The target is UPF0235 protein HKL85_03185 from Actinomycetota, or possibly one domain of it. The site spans several strands, their neighbouring loops and a helix near the C-terminus.

Target sequence: MHHEQITIGVHVHPGSRHPGVGGVHGSSLVVRVAPRAVDGAANEGVLLAIAQAFDLRRHEVNFMRVTRSREKVIQLRGDAAMLTKRFEELCGARD

Starting antibody Fv: VH: QVQLQQPGAEVVKPGASVRLSCKASGYKFTVLLMNWVKQRPGQGLEWIGNIQPKKGDTNHNEKFKSKATLTADTSSSTAYMQLSSLTSDDSAVYYCARNGRVDTGLDYWGQGTTLTVSS VL: DVQMTQSPASLSVSVGETVTITCRASENIDEFLAWYQQKQGKSPQLLVYAADLLEAGVPSRFSGSGSGTQYSLKINSLQSEDFGSYYCQHGLGFKVTFGSGTKLEIK

The predicted pose of the binder on its target:
């Protein structure tokens, strides 16, 4: 029951043999997904990967807007300090 | 309590080089791009370039590619910009500014270093 | 290279008026646009990022809008502390371009 949120940028790598969340592209968190095209199924995969990486429920992770760009703007609902720390940890992880 | 600390002023002679510093605190320095911005008196904002401190990758405005060298020291959480072959055109305020967690906005700025190139 | 055309260059307005500042990009920038306020002698401050997302602590009388190549910053019911210069900025981390600025002066 958190009323707090943060907004983050992510950079999506489609068609990856090694799905996962970690590393940076510019200031964006890297999200690697298996589907080769960015579409509805791939977008759902991105949100699920982020939810898992941040230890959030699926409904706590949302696109701020729908776009075809690999650069996505994501809302994370939860404790802002905890989520910010987790974002920093994931960005610092090796790809 | 994110802070970007810059020296207030630097005075240097034409033809010399100077290294401007920007010390970051209150966040993980390695995660977000650090940008440098020039502003001459009465003029607008001009982007010089940025650095990704973890990777060391840099990007430059073409105008400044040979003028500015960007580095970062992750152990001291400090970004540096070296300006070479200084002329009076280099006299300006130089800001450091970090990207926010969304890559479009520069959410924290240093107070700026006023560089004066004078004989 | 993306070019940003900001208008007007200056405005003379009274407290309580509503102001709109525009920024036009030479190509589609997909809402990756920010707005800044700079008071004389101070560092710029972020107001809006991603075209319409208000930075924390910024008064709700400020709002951003736009898509494609056309973007606007609106200031409802102008306050005395709102006078200064305003800049738009496009960027996706690897390249940053500022607009030429709008000077907002008291009438």
């Amino acid at each position: 029951m958190h009323h707090e949120q943060i907004t983050i940028g992510v950079h999506v790598h489609p068609g990856s043999r090694h799905p996962g969340v970690g590393g940076v592209h510019g200031s964006s968190l890297v999200v690697r997904v298996a589907p080769r095209a960015v579409d509805g199924a791939a977008n759902e995969g991105v949100l699920l990967a982020i939810a898992q990486a941040f230890d959030l429920r699926r409904h706590e992770v949302n696109f701020m807007r729908v776009t075809r760009s690999r650069e996505k703007v994501i809302q994370l609902r939860g404790d802002a300090a905890m989520l910010t720390k987790r974002f920093e940890e994931l960005c610092g992880a090796r790809d | 309590q994110v802070q970007l600390q810059q020296p207030g002023a630097e005075v240097v002679k034409p033809g010399a080089s100077v290294r401007l510093s920007c010390k970051a605190s209150g966040y993980k320095f390695t995660v977000l791009l650090m940008n440098w911005v020039k502003q001459r008196p009465g003029q607008g904002l001009e982007w010089i370039g940025n650095i990704q401190p973890k990777k060391g990758d840099t990007n430059h405005n073409e105008k400044f590619k040979s003028k500015a060298t960007l580095t970062a020291d992750t152990s001291s959480s400090t970004a540096y910009m070296q300006l070479s072959s200084l002329t009076s055109d280099d006299s300006a305020v130089y800001y450091c500014a970090r990207n926010g967690r969304v890559d479009t906005g520069l959410d924290y700025w240093g107070q700026g270093t006023t560089l004066t190139v004078s004989s | 290279d993306v070019q940003m055309t900001q208008s007007p260059a200056s405005l003379s307005v009274s407290v309580g008026e509503t102001v709109t500042i525009t920024c036009r990009a030479s190509e589609n920038i997909d809402e990756f646009l920010a707005w800044y306020q700079q008071k004389q002698g101070k560092s710029p401050q972020l107001l809006v990022y991603a075209a319409d997302l208000l930075e924390a602590g910024v008064p709700s009388r400020f709002s951003g809008s736009g898509s494609g190549t056309q973007y606007s910053l609106k200031i409802n019911s102008l306050q005395s502390e709102d006078f200064g210069s305003y800049y738009c900025q496009h960027g996706l981390g690897f390249k940053v371009t500022f607009g030429s600025g709008t000077k907002l002066e008291i009438k």

Every structure and binding outcome here comes from computation, and none from measurement. Numbering is sequential along each chain, with no antibody scheme applied. Binder residues are marked heavy or light, and unmarked residues belong to the target.

At the start, heavy CDR1 touches the helix at F87, E88 and C91 and the loop at G26 and S27. Heavy CDR2 hydrogen-bonds to nearby backbone, while heavy CDR3 lies along the strand from T7 to G9. The light chain covers M64, R65 and E71 and also reaches H25 and G26.

Trial 1 combines heavy Y27W, heavy R101P and light F94S. Against the starting design, the variant roughly ties on predicted affinity. Proline keeps the arginine's packing against I8 and F87 and its main-chain hydrogen bond with G9, suggesting that the charge is dispensable. Heavy W27 only grazes E88, as the tyrosine does. Light S94 gives up H25 and G26, heavy Q52 gains contact with G26, and heavy K28 loses its backbone bond to E88.

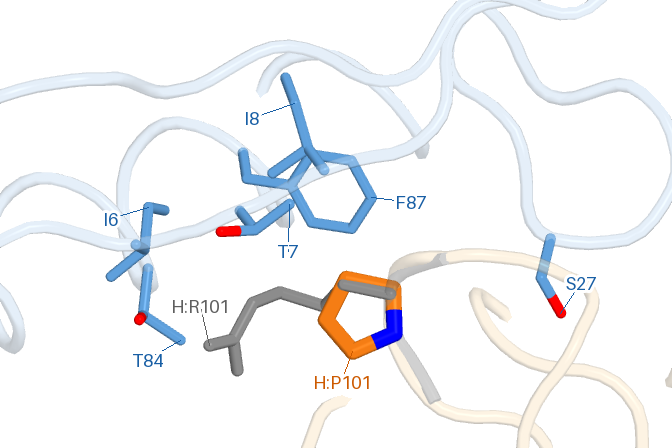
Heavy R101P, with the old side chain gray, the new one orange and target residues including I8 and F87 blue. In every panel, a dashed line is a polar contact in that particular model; the text counts only contacts that most of the models share.

With heavy N99Y in place for trial 2, the binder is predicted to underperform the working design, still the starting sequence. Both side chains only brush S27, so the contacts do not explain the loss. The ring may be too bulky for the base of heavy CDR3.

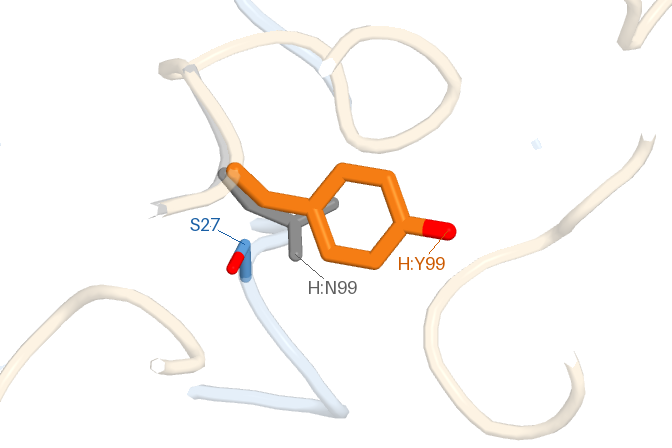
Heavy N99Y beside target S27.

Trial 3 sets light F32I against the working design: weaker predicted binding. The phenylalanine rests against E71, whereas isoleucine finds no lasting contact. A shorter, branched side chain probably cannot reach the surface that the ring covers.

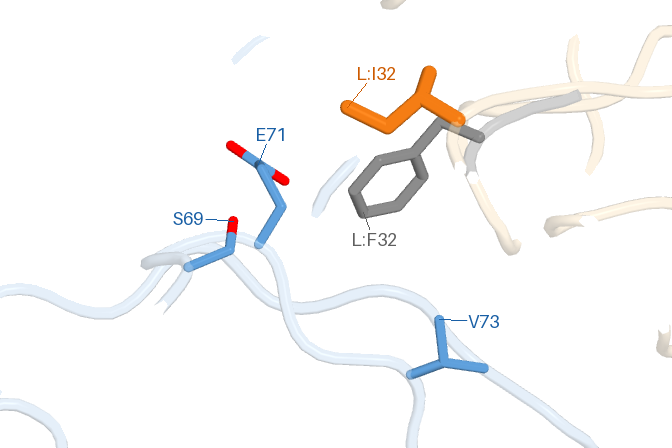
Light F32I with target S69, E71 and V73.

In trial 4, the verdict on light L53N is greatly reduced predicted binding. Leucine in this light CDR2 position lies against M64, and with asparagine the complex cannot be placed reliably. A polar amide is plausibly a poor partner for the hydrophobic methionine.

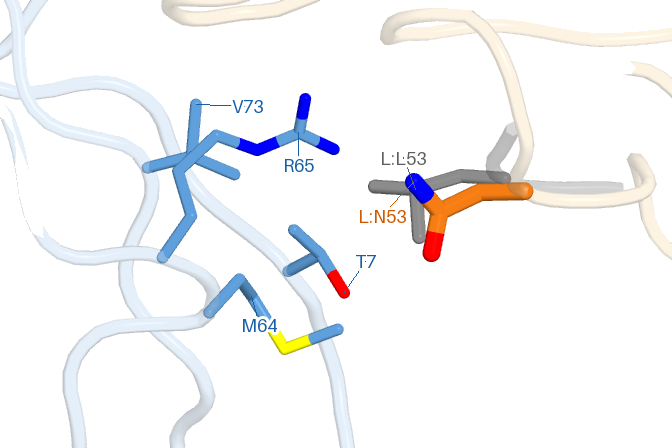
Light L53N laid onto the earlier pose, with target T7, M64, R65 and V73.

Trial 5 tests heavy R101Y, which about ties with the working design on computed affinity. Tyrosine keeps the G9 backbone bond and the F87 contact, trades I8 for T84, and hydrogen-bonds to E88. Heavy K28 meanwhile loses its own bond to E88, so gains and losses may cancel.

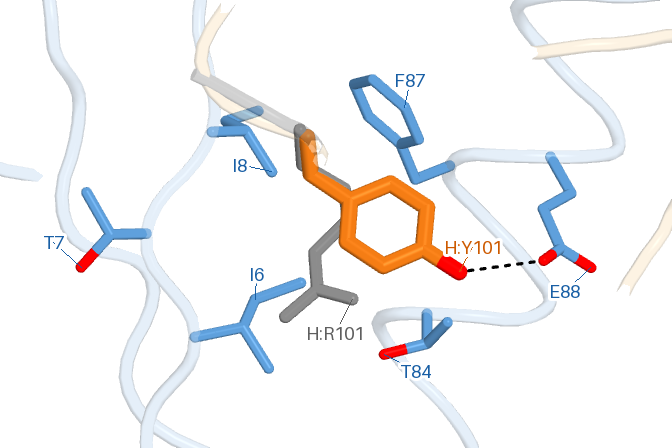
Heavy R101Y with target I8, T84, F87 and E88.

With heavy Y27D, heavy L33E and light L53T in trial 6, the binder is expected to fall far short of the working design. No reliable pose emerges. The tyrosine only skims E88, but heavy L33 engages G26 and S27, and light L53 covers M64. Making both leucines polar may be the problem, though no single substitution can be blamed.

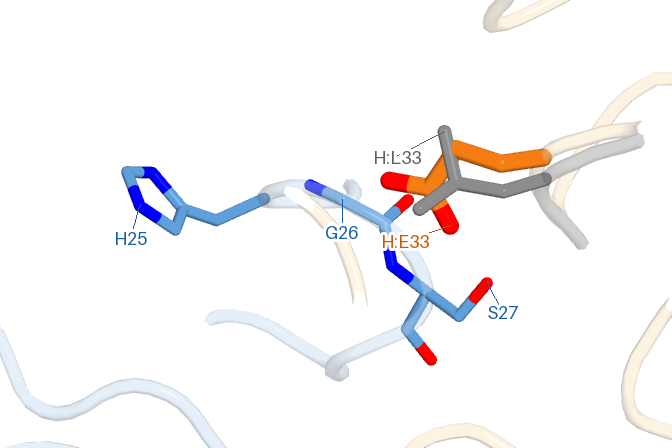
Heavy L33E laid onto the earlier pose, with target H25, G26 and S27.

Trial 7 is heavy G100D versus the working design: weaker in the prediction. Neither residue does more than graze S27. Elsewhere, light E31 gains a salt bridge with R65, while light L92 leaves E71 and heavy K28 loses its E88 bond. These scattered changes suggest that replacing the glycine shifts how the antibody sits.

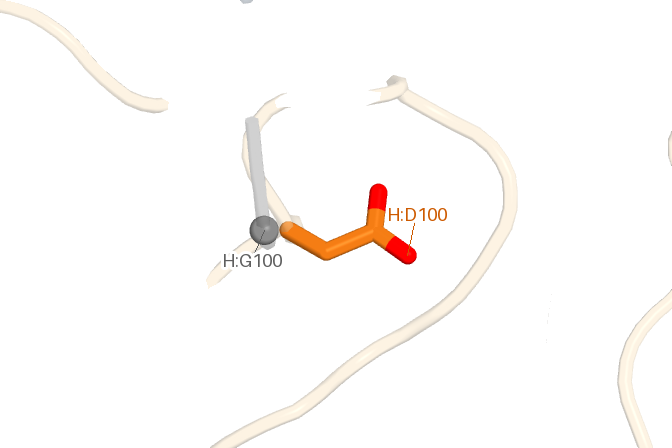
Close-up of heavy G100D.

The verdict on heavy T30K, trial 8, is improved predicted binding, and the substitution enters the working design. Threonine has no steady contact, and lysine just reaches G92, while heavy K54 loses its bond to that residue's backbone. The contacts do not account for the gain, although a positive charge might suit the region around acidic E88 and D95.

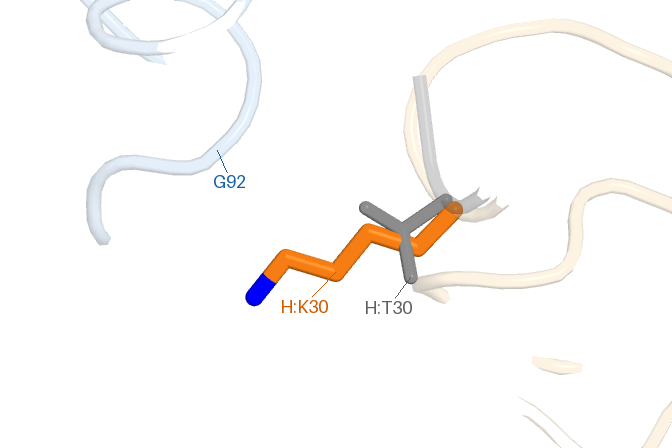
Heavy T30K beside target G92.

In trial 9, the light A50K variant loses heavily to the working design on predicted affinity. The alanine's backbone hydrogen-bonds to R65, and the lysine variant has no dependable pose. A long, positive side chain probably crowds this spot or repels the arginine.

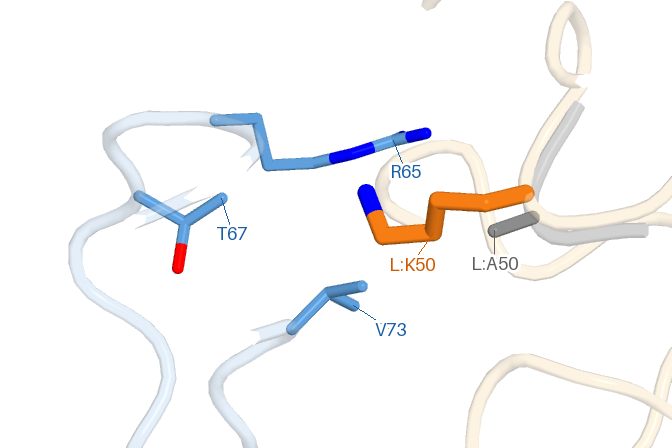
Light A50K laid onto the earlier pose, with target R65, T67 and V73.

With heavy K55R, heavy G100K and light L53F in trial 10, the modelled binder underperforms the working design by a wide margin. The original residues respectively bond to the V24 backbone, brush S27 and rest on M64, but the variant's placement is too uncertain to assign contacts. All three substitutions add bulk, so crowding is possible at any of them.

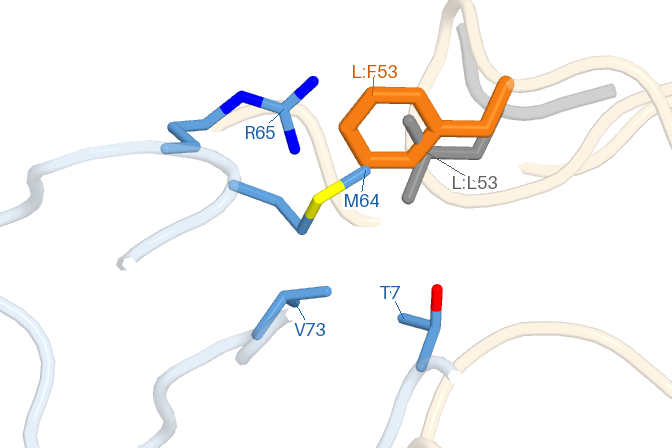
Light L53F with target T7, M64, R65 and V73.

Trial 11 compares light E31G with the working design: stronger computed binding, so it is carried forward. The glutamate forms a salt bridge with R65, which glycine hardly touches. Losing that pairing does not explain an improvement. Perhaps the bridge is worth little and glycine lets light CDR1 settle more comfortably.

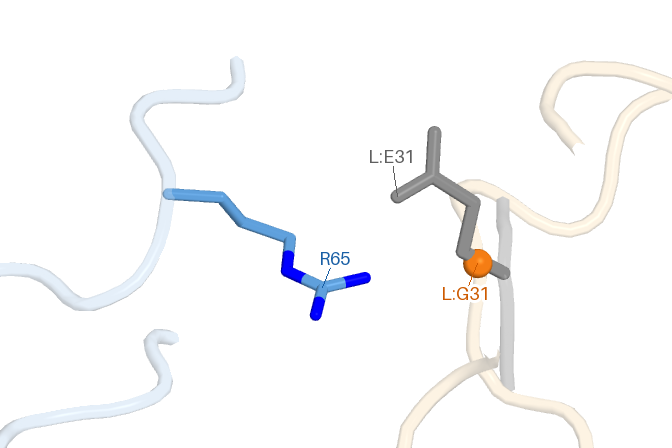
Light E31G beside target R65.

For heavy N99T, heavy R101L and heavy V102S in trial 12, the verdict is essentially unchanged predicted binding, and the working design stays as it is. Threonine sits more firmly on S27, and leucine adds T84 to the arginine's contacts. Serine gives up the valine's packing against T7, I8 and V73, only skimming the strand. Heavy D103 gains a hydrogen bond to S28 and light Y49 meets T7, but heavy K28 loses its E88 bond. The exchanges appear to balance.

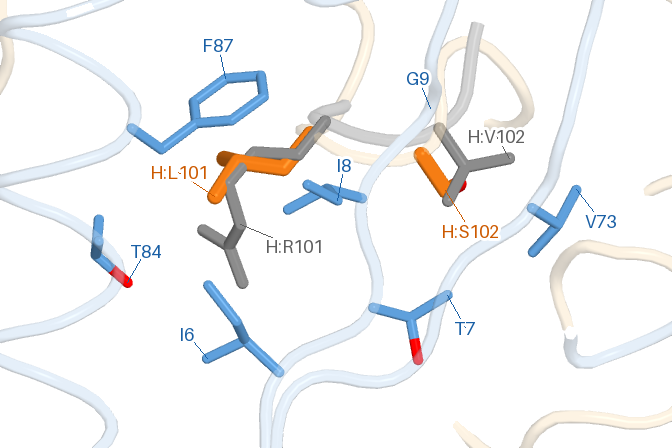
Heavy R101L and heavy V102S with target T7, I8, G9, V73, T84 and F87.

Trial 13 tests heavy L33F, which loses to the working design on modelled affinity. Phenylalanine still lies against G26 but lacks the leucine's backbone hydrogen bond to S27. Heavy K28 also loses its E88 bond, and heavy K54 its hold on C91 and G92. The larger ring may push the heavy chain out of position.

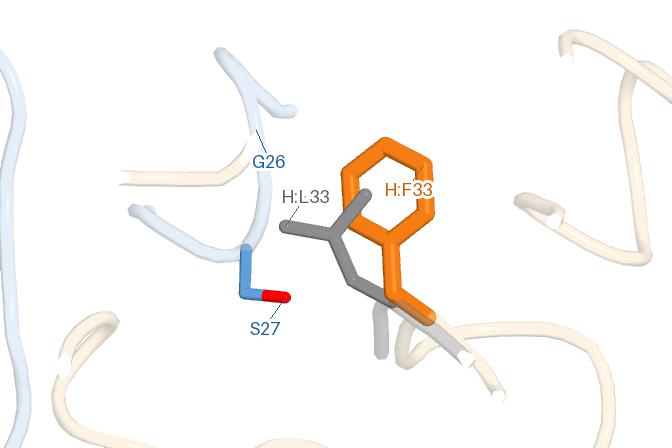
Heavy L33F with target G26 and S27.

With heavy D103N, light F32L and light D52R in trial 14, the binder is predicted to trail the working design badly. Asparagine removes a negative charge close to E71 but loses the S27 contact. Leucine leaves E71 and only grazes V73. Arginine forfeits the salt bridge with R65, which it probably repels, and merely brushes M64. Light D30 gains contact with T67, while several other heavy-chain contacts disappear. The individual costs cannot be separated.

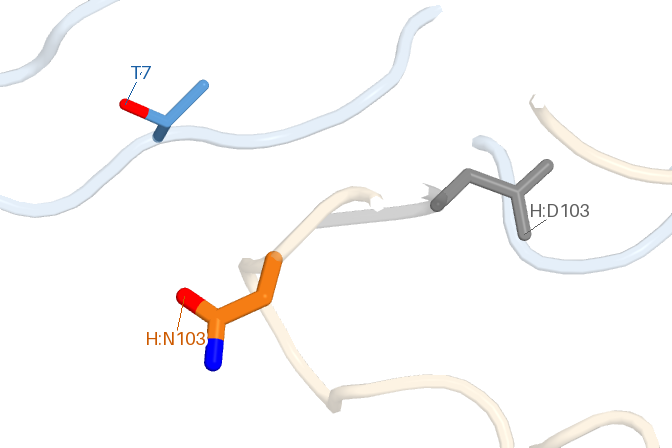
Heavy D103N near target T7, with the old binder laid onto the new pose.

Trial 15 puts heavy K28A, heavy R101L and heavy V102S against the working design: stronger predicted binding, and all three are kept. Alanine preserves the lysine's packing and backbone bond with E88. Leucine holds G9 and F87 while trading I8 for T84, and serine again touches the strand only lightly. Heavy D103 gains a hydrogen bond to S28, and the light G31 backbone gains one to R65. Trial 12 shares two of these substitutions, so the difference may come from adding heavy K28A, keeping heavy N99, or both.

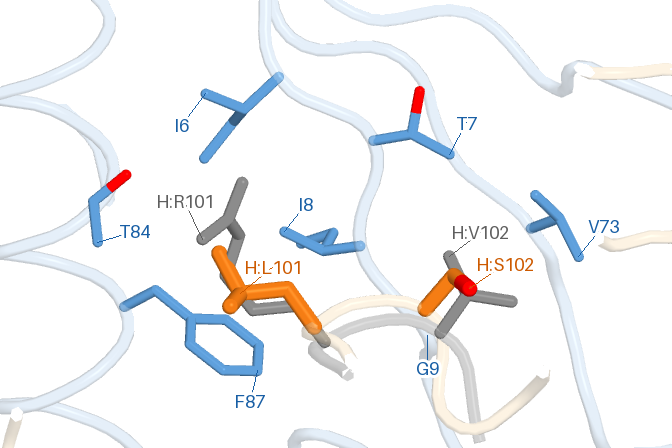
Heavy R101L and heavy V102S among target T7, I8, G9, V73, T84 and F87.

The best design overall carries heavy K28A, heavy T30K, heavy R101L, heavy V102S and light E31G. It has a confidently modelled interface and is predicted to bind far better than the start.

Final sequence: VH: QVQLQQPGAEVVKPGASVRLSCKASGYAFKVLLMNWVKQRPGQGLEWIGNIQPKKGDTNHNEKFKSKATLTADTSSSTAYMQLSSLTSDDSAVYYCARNGLSDTGLDYWGQGTTLTVSS VL: DVQMTQSPASLSVSVGETVTITCRASENIDGFLAWYQQKQGKSPQLLVYAADLLEAGVPSRFSGSGSGTQYSLKINSLQSEDFGSYYCQHGLGFKVTFGSGTKLEIK

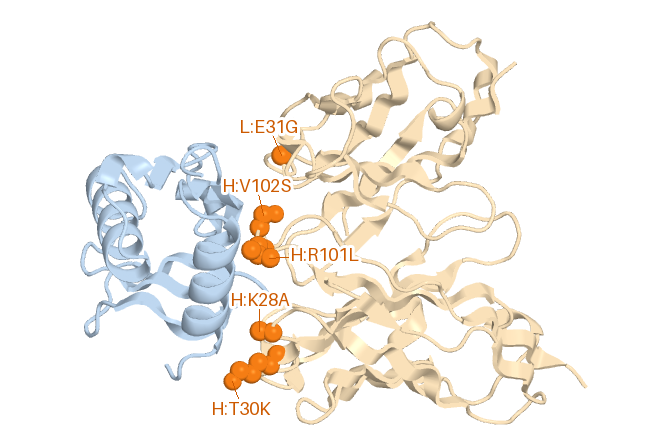
The final complex, with the target pale blue, the binder pale orange and side chains that differ from the start as orange spheres.

On the light chain, the predictions favor a close fit around M64, R65 and E71: leucine at light 53, a small residue at light 50 and an aromatic ring at light 32. Aspartate at light 52 supplies a salt bridge to R65, though it is never tested alone. At light 31, glycine is preferred to a second acidic partner for that arginine.

On the heavy chain, they favor side chains that leave backbone hydrogen bonds intact. Leucine at heavy 33 suits G26 and S27, alanine at heavy 28 suffices for E88, and lysine at heavy 30 is preferred to threonine. Heavy K54 and heavy K55 hold target backbone near A93 and V24. Heavy 101 accepts varied side chains that keep the G9 bond and cover F87, and heavy 102 can be small, at least beside heavy L101.

The predictions argue against extra bulk at heavy 33 or heavy 99, a charged replacement for heavy G100, a polar residue facing M64, and positive charge in light CDR2 near R65.